Fitting a nanobody to an acidic, partly greasy surface

How do you cover exposed leucines when they are ringed by carboxylates that would rather stay in water? That is the problem posed by this site on a plasmid stabilization system protein from Alphaproteobacteria. Its helices mix acidic and hydrophobic side chains, so a binder needs to bury the greasy parts while leaving the acids either wet or paired with a polar partner.

Target sequence: MTEERFEVELTQGAEDDLETIHVYLAEHRSAEAAESLLDAFLEKIHTLERYPDRGSIPKELETLGIREFRQVLLDPYRLIYRVIGSKVFILVIADGRRDMQALLERRLLAR

Starting nanobody, 119 residues: QVQLVESGGGLVQPGGSLRLSCAASGSIEDAIRAGWYRQAPGEQRESVASMYAVGFTLYADSVKGRFTISRDNAKNTVALQMNSLKPEDTAVYYCHAALSPGLASIDYWGQGTQVTVSS

Backbone model:
Amino acid sequence: MTEERFEVELTQGAEDDLETIHVYLAEHRSAEAAESLLDAFLEKIHTLERYPDRGSIPKELETLGIREFRQVLLDPYRLIYRVIGSKVFILVIADGRRDMQALLERRLLAR
Amino acid sequence: QVQLVESGGGLVQPGGSLRLSCAASGSIEDAIRAGWYRQAPGEQRESVASMYAVGFTLYADSVKGRFTISRDNAKNTVALQMNSLKPEDTAVYYCHAALSPGLASIDYWGQGTQVTVSS
């Protein structure tokens, strides 16, 4: 079978999310912990090159009838993305214990 | 095994510029993170600039807007352009690459290059 590969890109918002998480962990845990978490995020993002359809649909958006976004988990974080053609766009990276409804509406659905 | 060799350090006046280069003896195409750290005498080593495989870059607040990390995959090198240098930038600068073959990351470090900013 032909092996399908997707090009994964981070939006500016997702890059800002990663930087914010990194600064927080470096400040409250350690530089080593922050670097390890970023490495884990990038490894998880790398898996989307092959199997982006395995991600689930965010429940907050599904209840609104919106099914064009998917997510993968790096507990407690959620990585929300969208697949367009052969590209995967990482849109939001956030701690899933937050008020995700408001966050996702603001980041994904607002003009 | 990968060996990293830094070059481009030296003495420069405040406000000046330097470009550091890091050459790798083995492939770092699959590195999950590559970048630069620095250490002044008696201080802890700190991250200066990092570049990840997907192009995400991260800079220390103290160098943001003045330093630019870049990568040349054809030459297997990572560079740090340092502009508007200040005395507090004086340190030994180390090239670093993190590879993650499977479950554990492997870190490679250069021997360091001295940067001195003094009038």

None of these binders has been made or assayed, and every structure and binding effect here is computed. Numbering runs sequentially along each chain and follows no antibody scheme.

In the starting model, the binder's CDR1 residue R33 and framework residue Y37 meet the target's acids D39 and E35. CDR2 supplies Y52, V54, F56 and L58, which lie across the target's leucines and their neighbors, and framework K64 pairs with the target's E19. A script chooses the changes, and each trial is built on the running best and compared with it.

1. What does R33W do in CDR1? Prediction: affinity falls sharply. The arginine forms a salt bridge with the target's D39 and rests against E35, whereas the tryptophan variant has no reliable placement on the target. A bulky, neutral ring is probably a poor substitute for a flexible cation among acids.

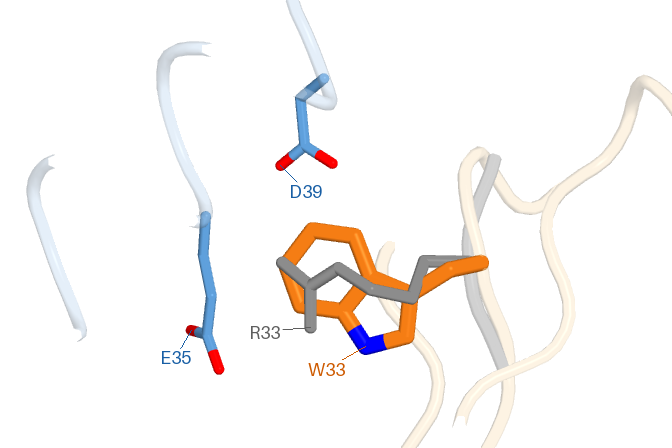
R33W, laid onto the earlier design's pose, near the target's E35 and D39, with the old side chain gray, the new one orange and target residues blue. Dashes in these pictures mark polar contacts in a single prediction; the description keeps to bonds found in a majority of the models.

2. How does S100F fare in CDR3? Prediction: the effect is negative. The serine only grazes the target's E43, and with phenylalanine the model cannot settle on a binding arrangement. A large nonpolar ring may be unwelcome beside that carboxylate. The starting design remains the running best.

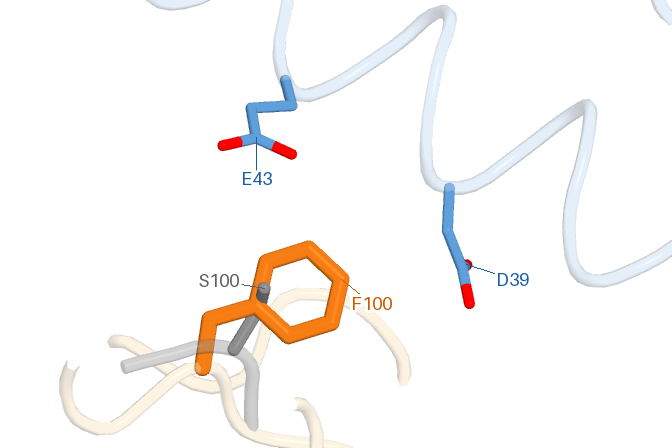
S100F, superimposed on the earlier design's pose, beside the target's D39 and E43.

3. What follows from F56I in CDR2? Prediction: a steep fall in affinity. The phenylalanine lies against the target's helical residues E15 and L18, and the isoleucine variant cannot be positioned with confidence. Both side chains are hydrophobic, which suggests that the ring's reach and flat shape matter too.

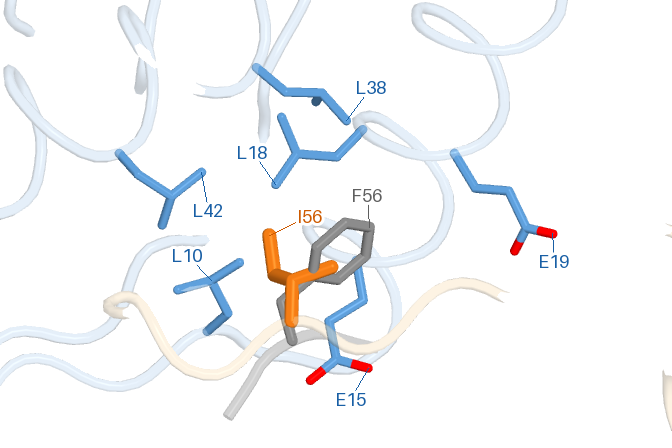
F56I, placed on the earlier design's pose, among the target's L10, E15, L18, E19, L38 and L42.

4. What about Y52R+F56W, both in CDR2? Prediction: the effect is negative. The binding geometry becomes uncertain, so the new contacts cannot be read. Arginine brings a charge to where tyrosine covers the target's L38 and L42, and tryptophan enlarges the ring that sits on E15 and L18. Either could be responsible, and neither is kept.

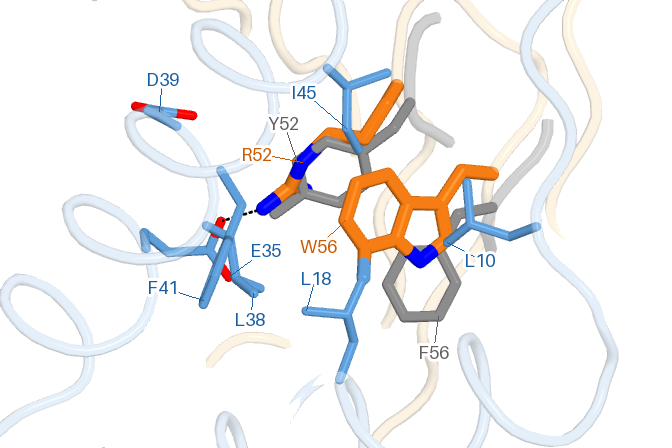
Y52R+F56W with the target's L10, L18, E35, L38, D39, F41 and I45.

5. Does E29S in CDR1 make a difference? Prediction: affinity is essentially unchanged. Neither the glutamate nor the serine keeps a lasting contact with the target in this design. Removing a negative charge might seem useful against an acidic surface, but it brings no evident benefit here, so E29 stays.

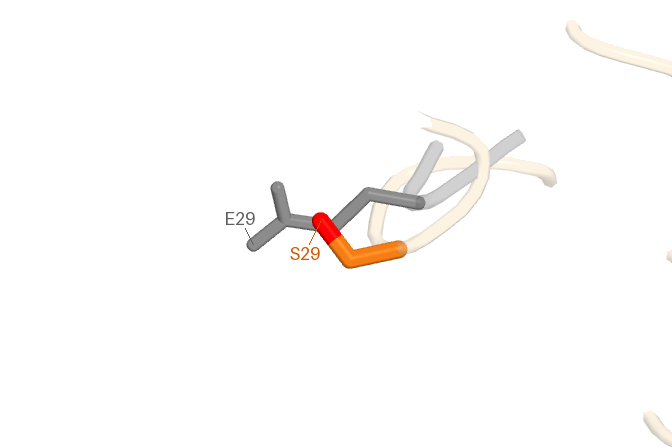
E29S, with no target residue near enough to be drawn.

6. What happens with Y52A+L103G, in CDR2 and CDR3? Prediction: affinity rises substantially. Tyrosine 52 covers the target's L38 and L42, while alanine touches only L42. Position 103 goes from no regular contact to brushing the target's E43. Meanwhile the binder's R33 gains packing against L38 and L42, and its Y37 against E35. Removing bulk plausibly lets these neighbors settle closer, although the trial cannot divide the credit between the changes. Both enter the running best.

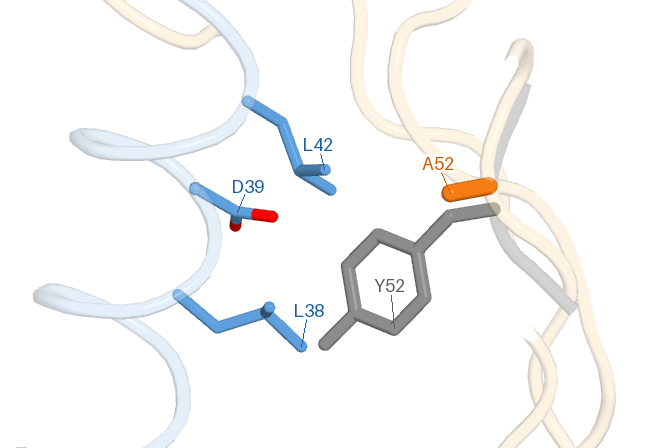
Y52A beside the target's L38, D39 and L42.

7. How does R33K play out in CDR1? Prediction: affinity falls. Arginine pairs with the target's D39 and lies along L38 and L42. Lysine keeps D39 and L42 and adds a salt bridge to E35, but gives up L38. The binder's I32 also leaves D39, though new contacts appear with the target's R5, V8 and H46. Together with R33W, this suggests that the position needs arginine's combination of charge and shape. R33 stays.

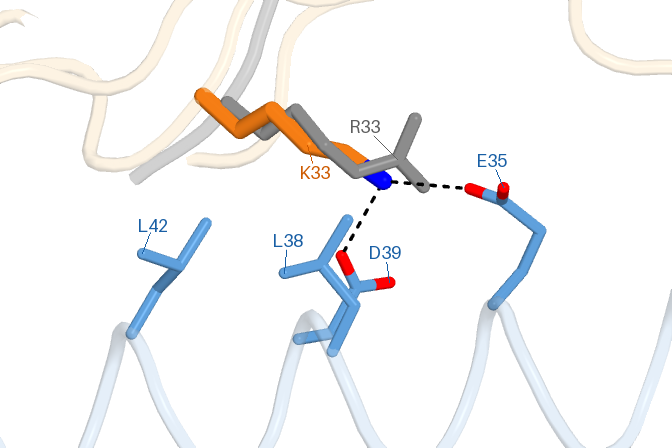
R33K with the target's E35, L38, D39 and L42.

8. What comes of L58A in CDR2? Prediction: the effect is strongly negative. Leucine rests on the target's E19 and H22, and with alanine no dependable model of the complex emerges. A methyl group is probably too short to reach that helix, leaving this edge of the interface unsupported.

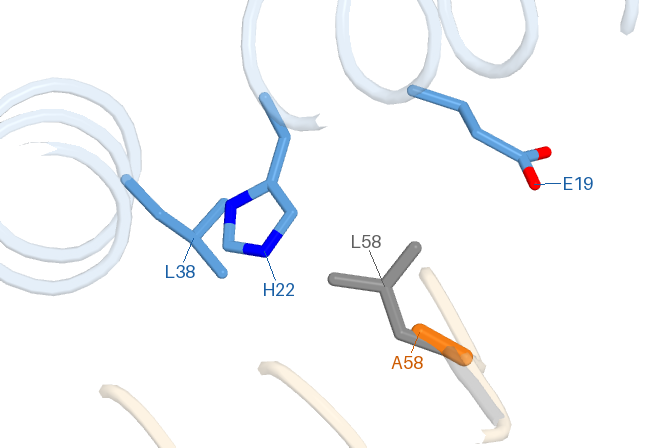
L58A, overlaid on the earlier design's pose, near the target's E19, H22 and L38.

9. Where does I28T in CDR1 lead? Prediction: the effect is positive. Neither side chain holds a contact with the target, but nearby the binder's D30 gains a hydrogen bond to the target's H46, and I32 packs against the same histidine. A hydrogen bond from the binder's S100 to the target's E43 is lost. The smaller, more polar threonine may act indirectly, by altering how the loop sits. I28T joins the running best.

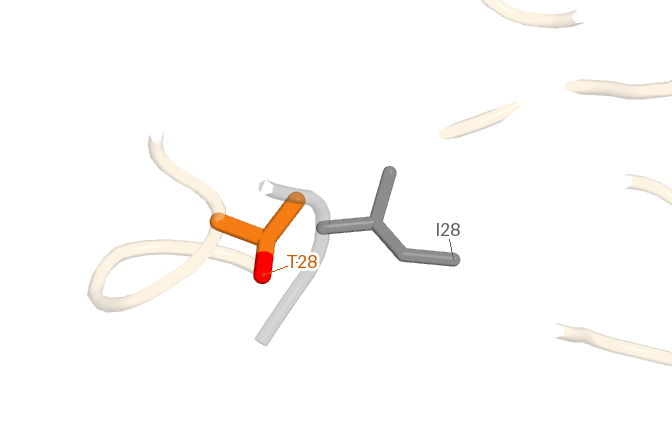
I28T, which has no target residue close enough to show.

10. What is the result of S105Y in CDR3? Prediction: affinity rises. Serine hydrogen-bonds to the target's E43, with a backbone bond as well. Tyrosine instead hydrogen-bonds to D39 and lays its ring against both D39 and E43. The binder's S100 takes up E43 again, V54 reaches the target's V8, and the binder's D107 no longer sits close to the like-charged D39. Tyrosine seems to suit this spot because it covers surface while still offering an acid a hydroxyl. S105Y is carried forward.

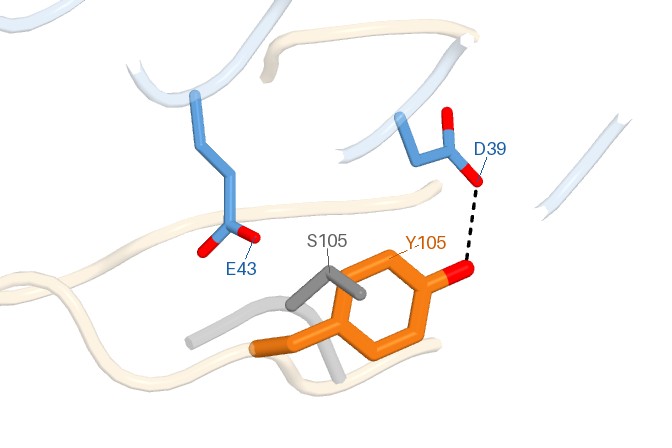
S105Y next to the target's D39 and E43.

11. What does E29S+S100F do across CDR1 and CDR3? Prediction: the effect is large and negative. In the running best, E29 now forms a salt bridge with the target's R5, whereas serine just skims R5 and H46. Phenylalanine 100 still touches the target's E43 but cannot hydrogen-bond to it. The binder's F56 also loses the target's L10, and Y105 comes off E43. Giving up polar partners in both loops is a likely cause.

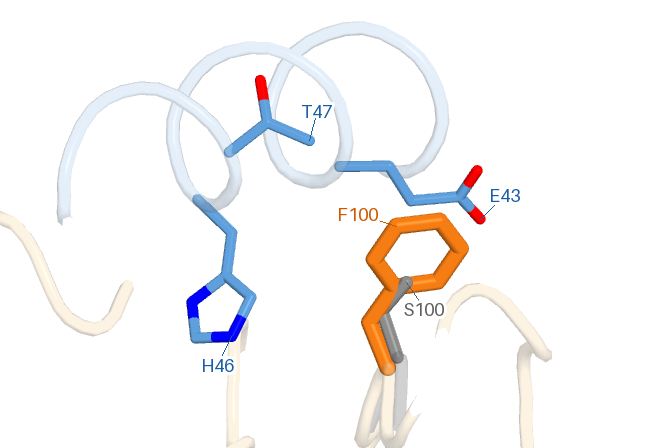
S100F with the target's E43, H46 and T47.

12. And S100F alone, on the present running best? Prediction: affinity falls. The ring packs against the target's E43 and H46, but serine's hydrogen bond to E43 is gone, and again F56 slips off the target's L10 and Y105 off E43. The drop is milder than in trial 11, which suggests that E29 contributes now that it pairs with the target's R5. Whether a change matters can depend on the design around it.

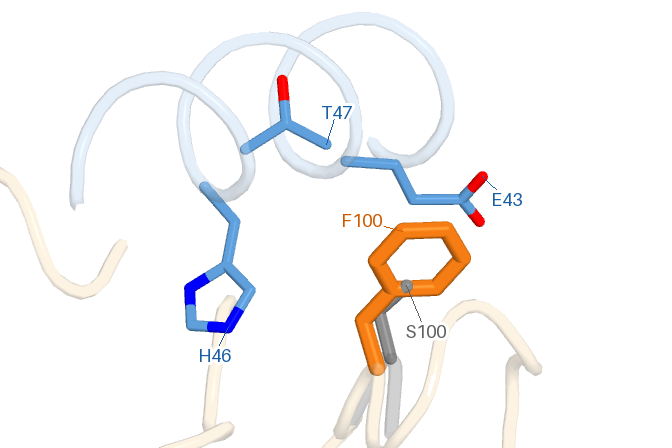
S100F alongside the target's E43, H46 and T47.

13. How does S100K fare at the same CDR3 position? Prediction: affinity drops a long way. Lysine replaces serine's hydrogen bond with a salt bridge to the target's E43, which sounds attractive. However, the binder's D30 and I32 both lose the target's H46, and V54 loses V8, while L58 picks up E19. Since phenylalanine also does poorly here, the position probably has little room for a large side chain, charged or not. S100 stays.

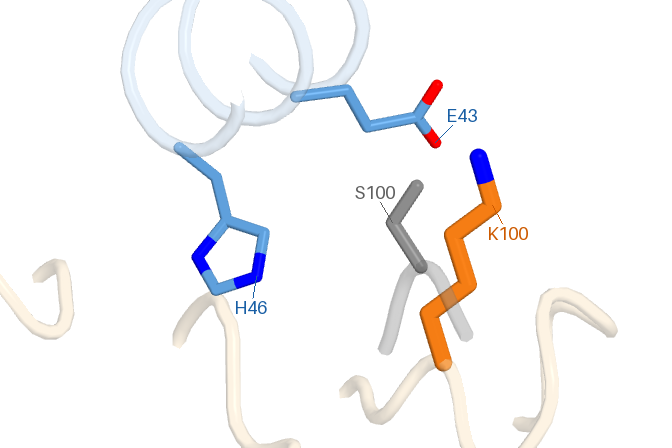
S100K near the target's E43 and H46.

14. What about E29S+R33K, both in CDR1? Prediction: the effect is negative. Serine gives up the salt bridge to the target's R5. Lysine keeps arginine's contacts with D39 and L42 and also pairs with E35, but the binder's Y37 stops packing on E35, and I32 shifts from D39 to E43. The result agrees with trial 7, though the share of each change is unknown. Neither is adopted.

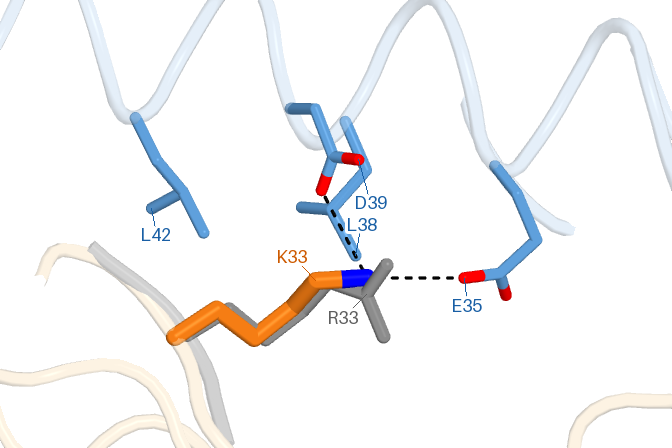
R33K amid the target's E35, L38, D39 and L42.

15. What follows from A31I in CDR1? Prediction: affinity falls. Neither alanine nor isoleucine maintains contact with the target, and the only loss seen is the distant hydrogen bond from the binder's S100 to the target's E43. The contacts do not really explain this result, and alanine stays.

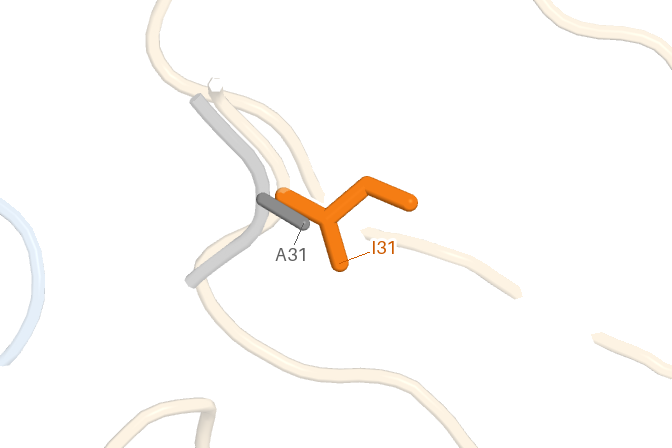
A31I, with no target residue within drawing range.

16. What happens with A98L in CDR3? Prediction: a strongly negative effect. Alanine hardly reaches the target's D39, while leucine presses against it. The binder's R33 gains a salt bridge to E35 and Y105 bonds to the backbone of D39, but I32, Y37 and S100 lose their packing on the target's D39, E35 and E43, respectively. Leucine probably crowds a carboxylate to which it can offer no polar partner.

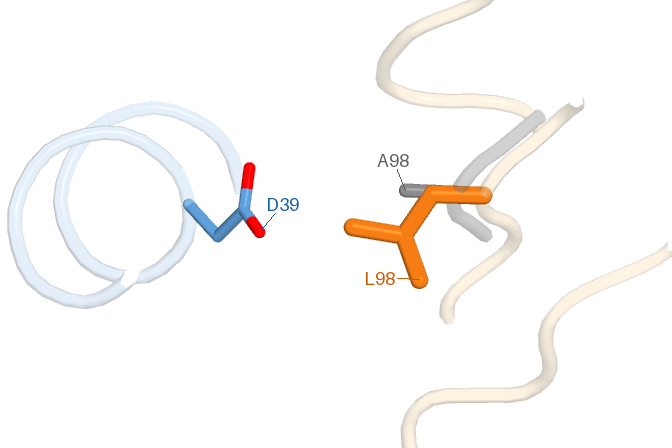
A98L beside the target's D39.

17. How does G103I+Y105P play out in CDR3? Prediction: affinity falls steeply. Isoleucine, like glycine, only brushes the target's E43. Proline still touches D39 but loses tyrosine's hydrogen bond to it and the packing on E43. The binder's D107 is again close to D39, and V54 and F56 lose the target's V8 and L10. Both changes restrict the backbone, so a reshaped loop may add to the cost, but their effects cannot be separated.

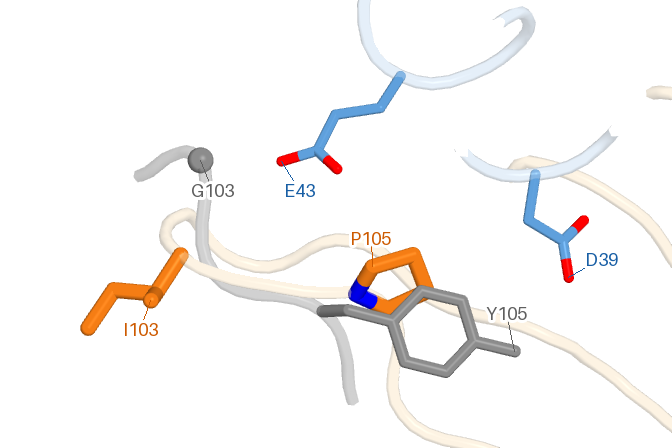
G103I+Y105P with the target's D39 and E43.

The best design overall is the one from trial 10, carrying I28T+Y52A+L103G+S105Y. Its predicted affinity is far higher than that of the starting design, and its interface is modelled with confidence.

Final sequence: QVQLVESGGGLVQPGGSLRLSCAASGSTEDAIRAGWYRQAPGEQRESVASMAAVGFTLYADSVKGRFTISRDNAKNTVALQMNSLKPEDTAVYYCHAALSPGGAYIDYWGQGTQVTVSS

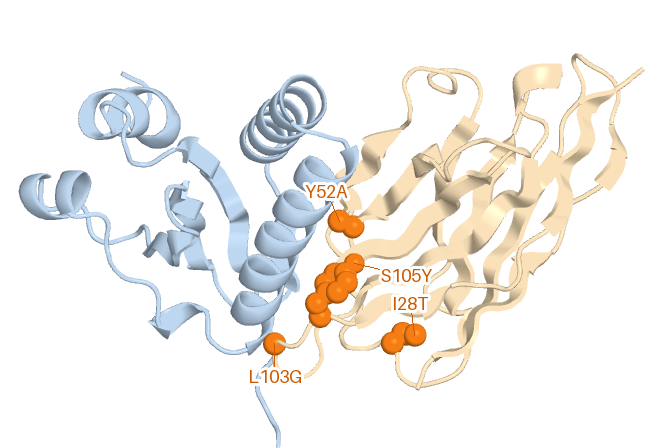
The whole final complex, with the target pale blue, the binder pale orange and the side chains that differ from the start as orange spheres.

So what does this target want? On its hydrophobic patch, the predictions favor phenylalanine at binder position 56, spreading over the target's L10, E15, L18, E19 and L38, and leucine at 58, resting on H22. The binder's V54 covers the target's V8 and L10, and I32 lies against D39, L42 and H46, although neither position was varied.

Along the acidic helix, they favor side chains that both pack and make polar bonds: arginine at 33 and tyrosine at 105 for the target's D39, and a small serine at 100 for E43. The binder's Y37, also never varied, does the same for E35. At the rim, the binder's E29 and D30 meet the target's R5 and H46, with threonine preferred to isoleucine at nearby position 28. Alanine at 52 and glycine at 103 are favored as a pair.

The predictions argue against adding bulk at 31, 98 or 100, trimming 56 or 58, and replacing R33, even with lysine. They also warn against chasing salt bridges, since every lysine tried here gains one and still comes with lower predicted affinity.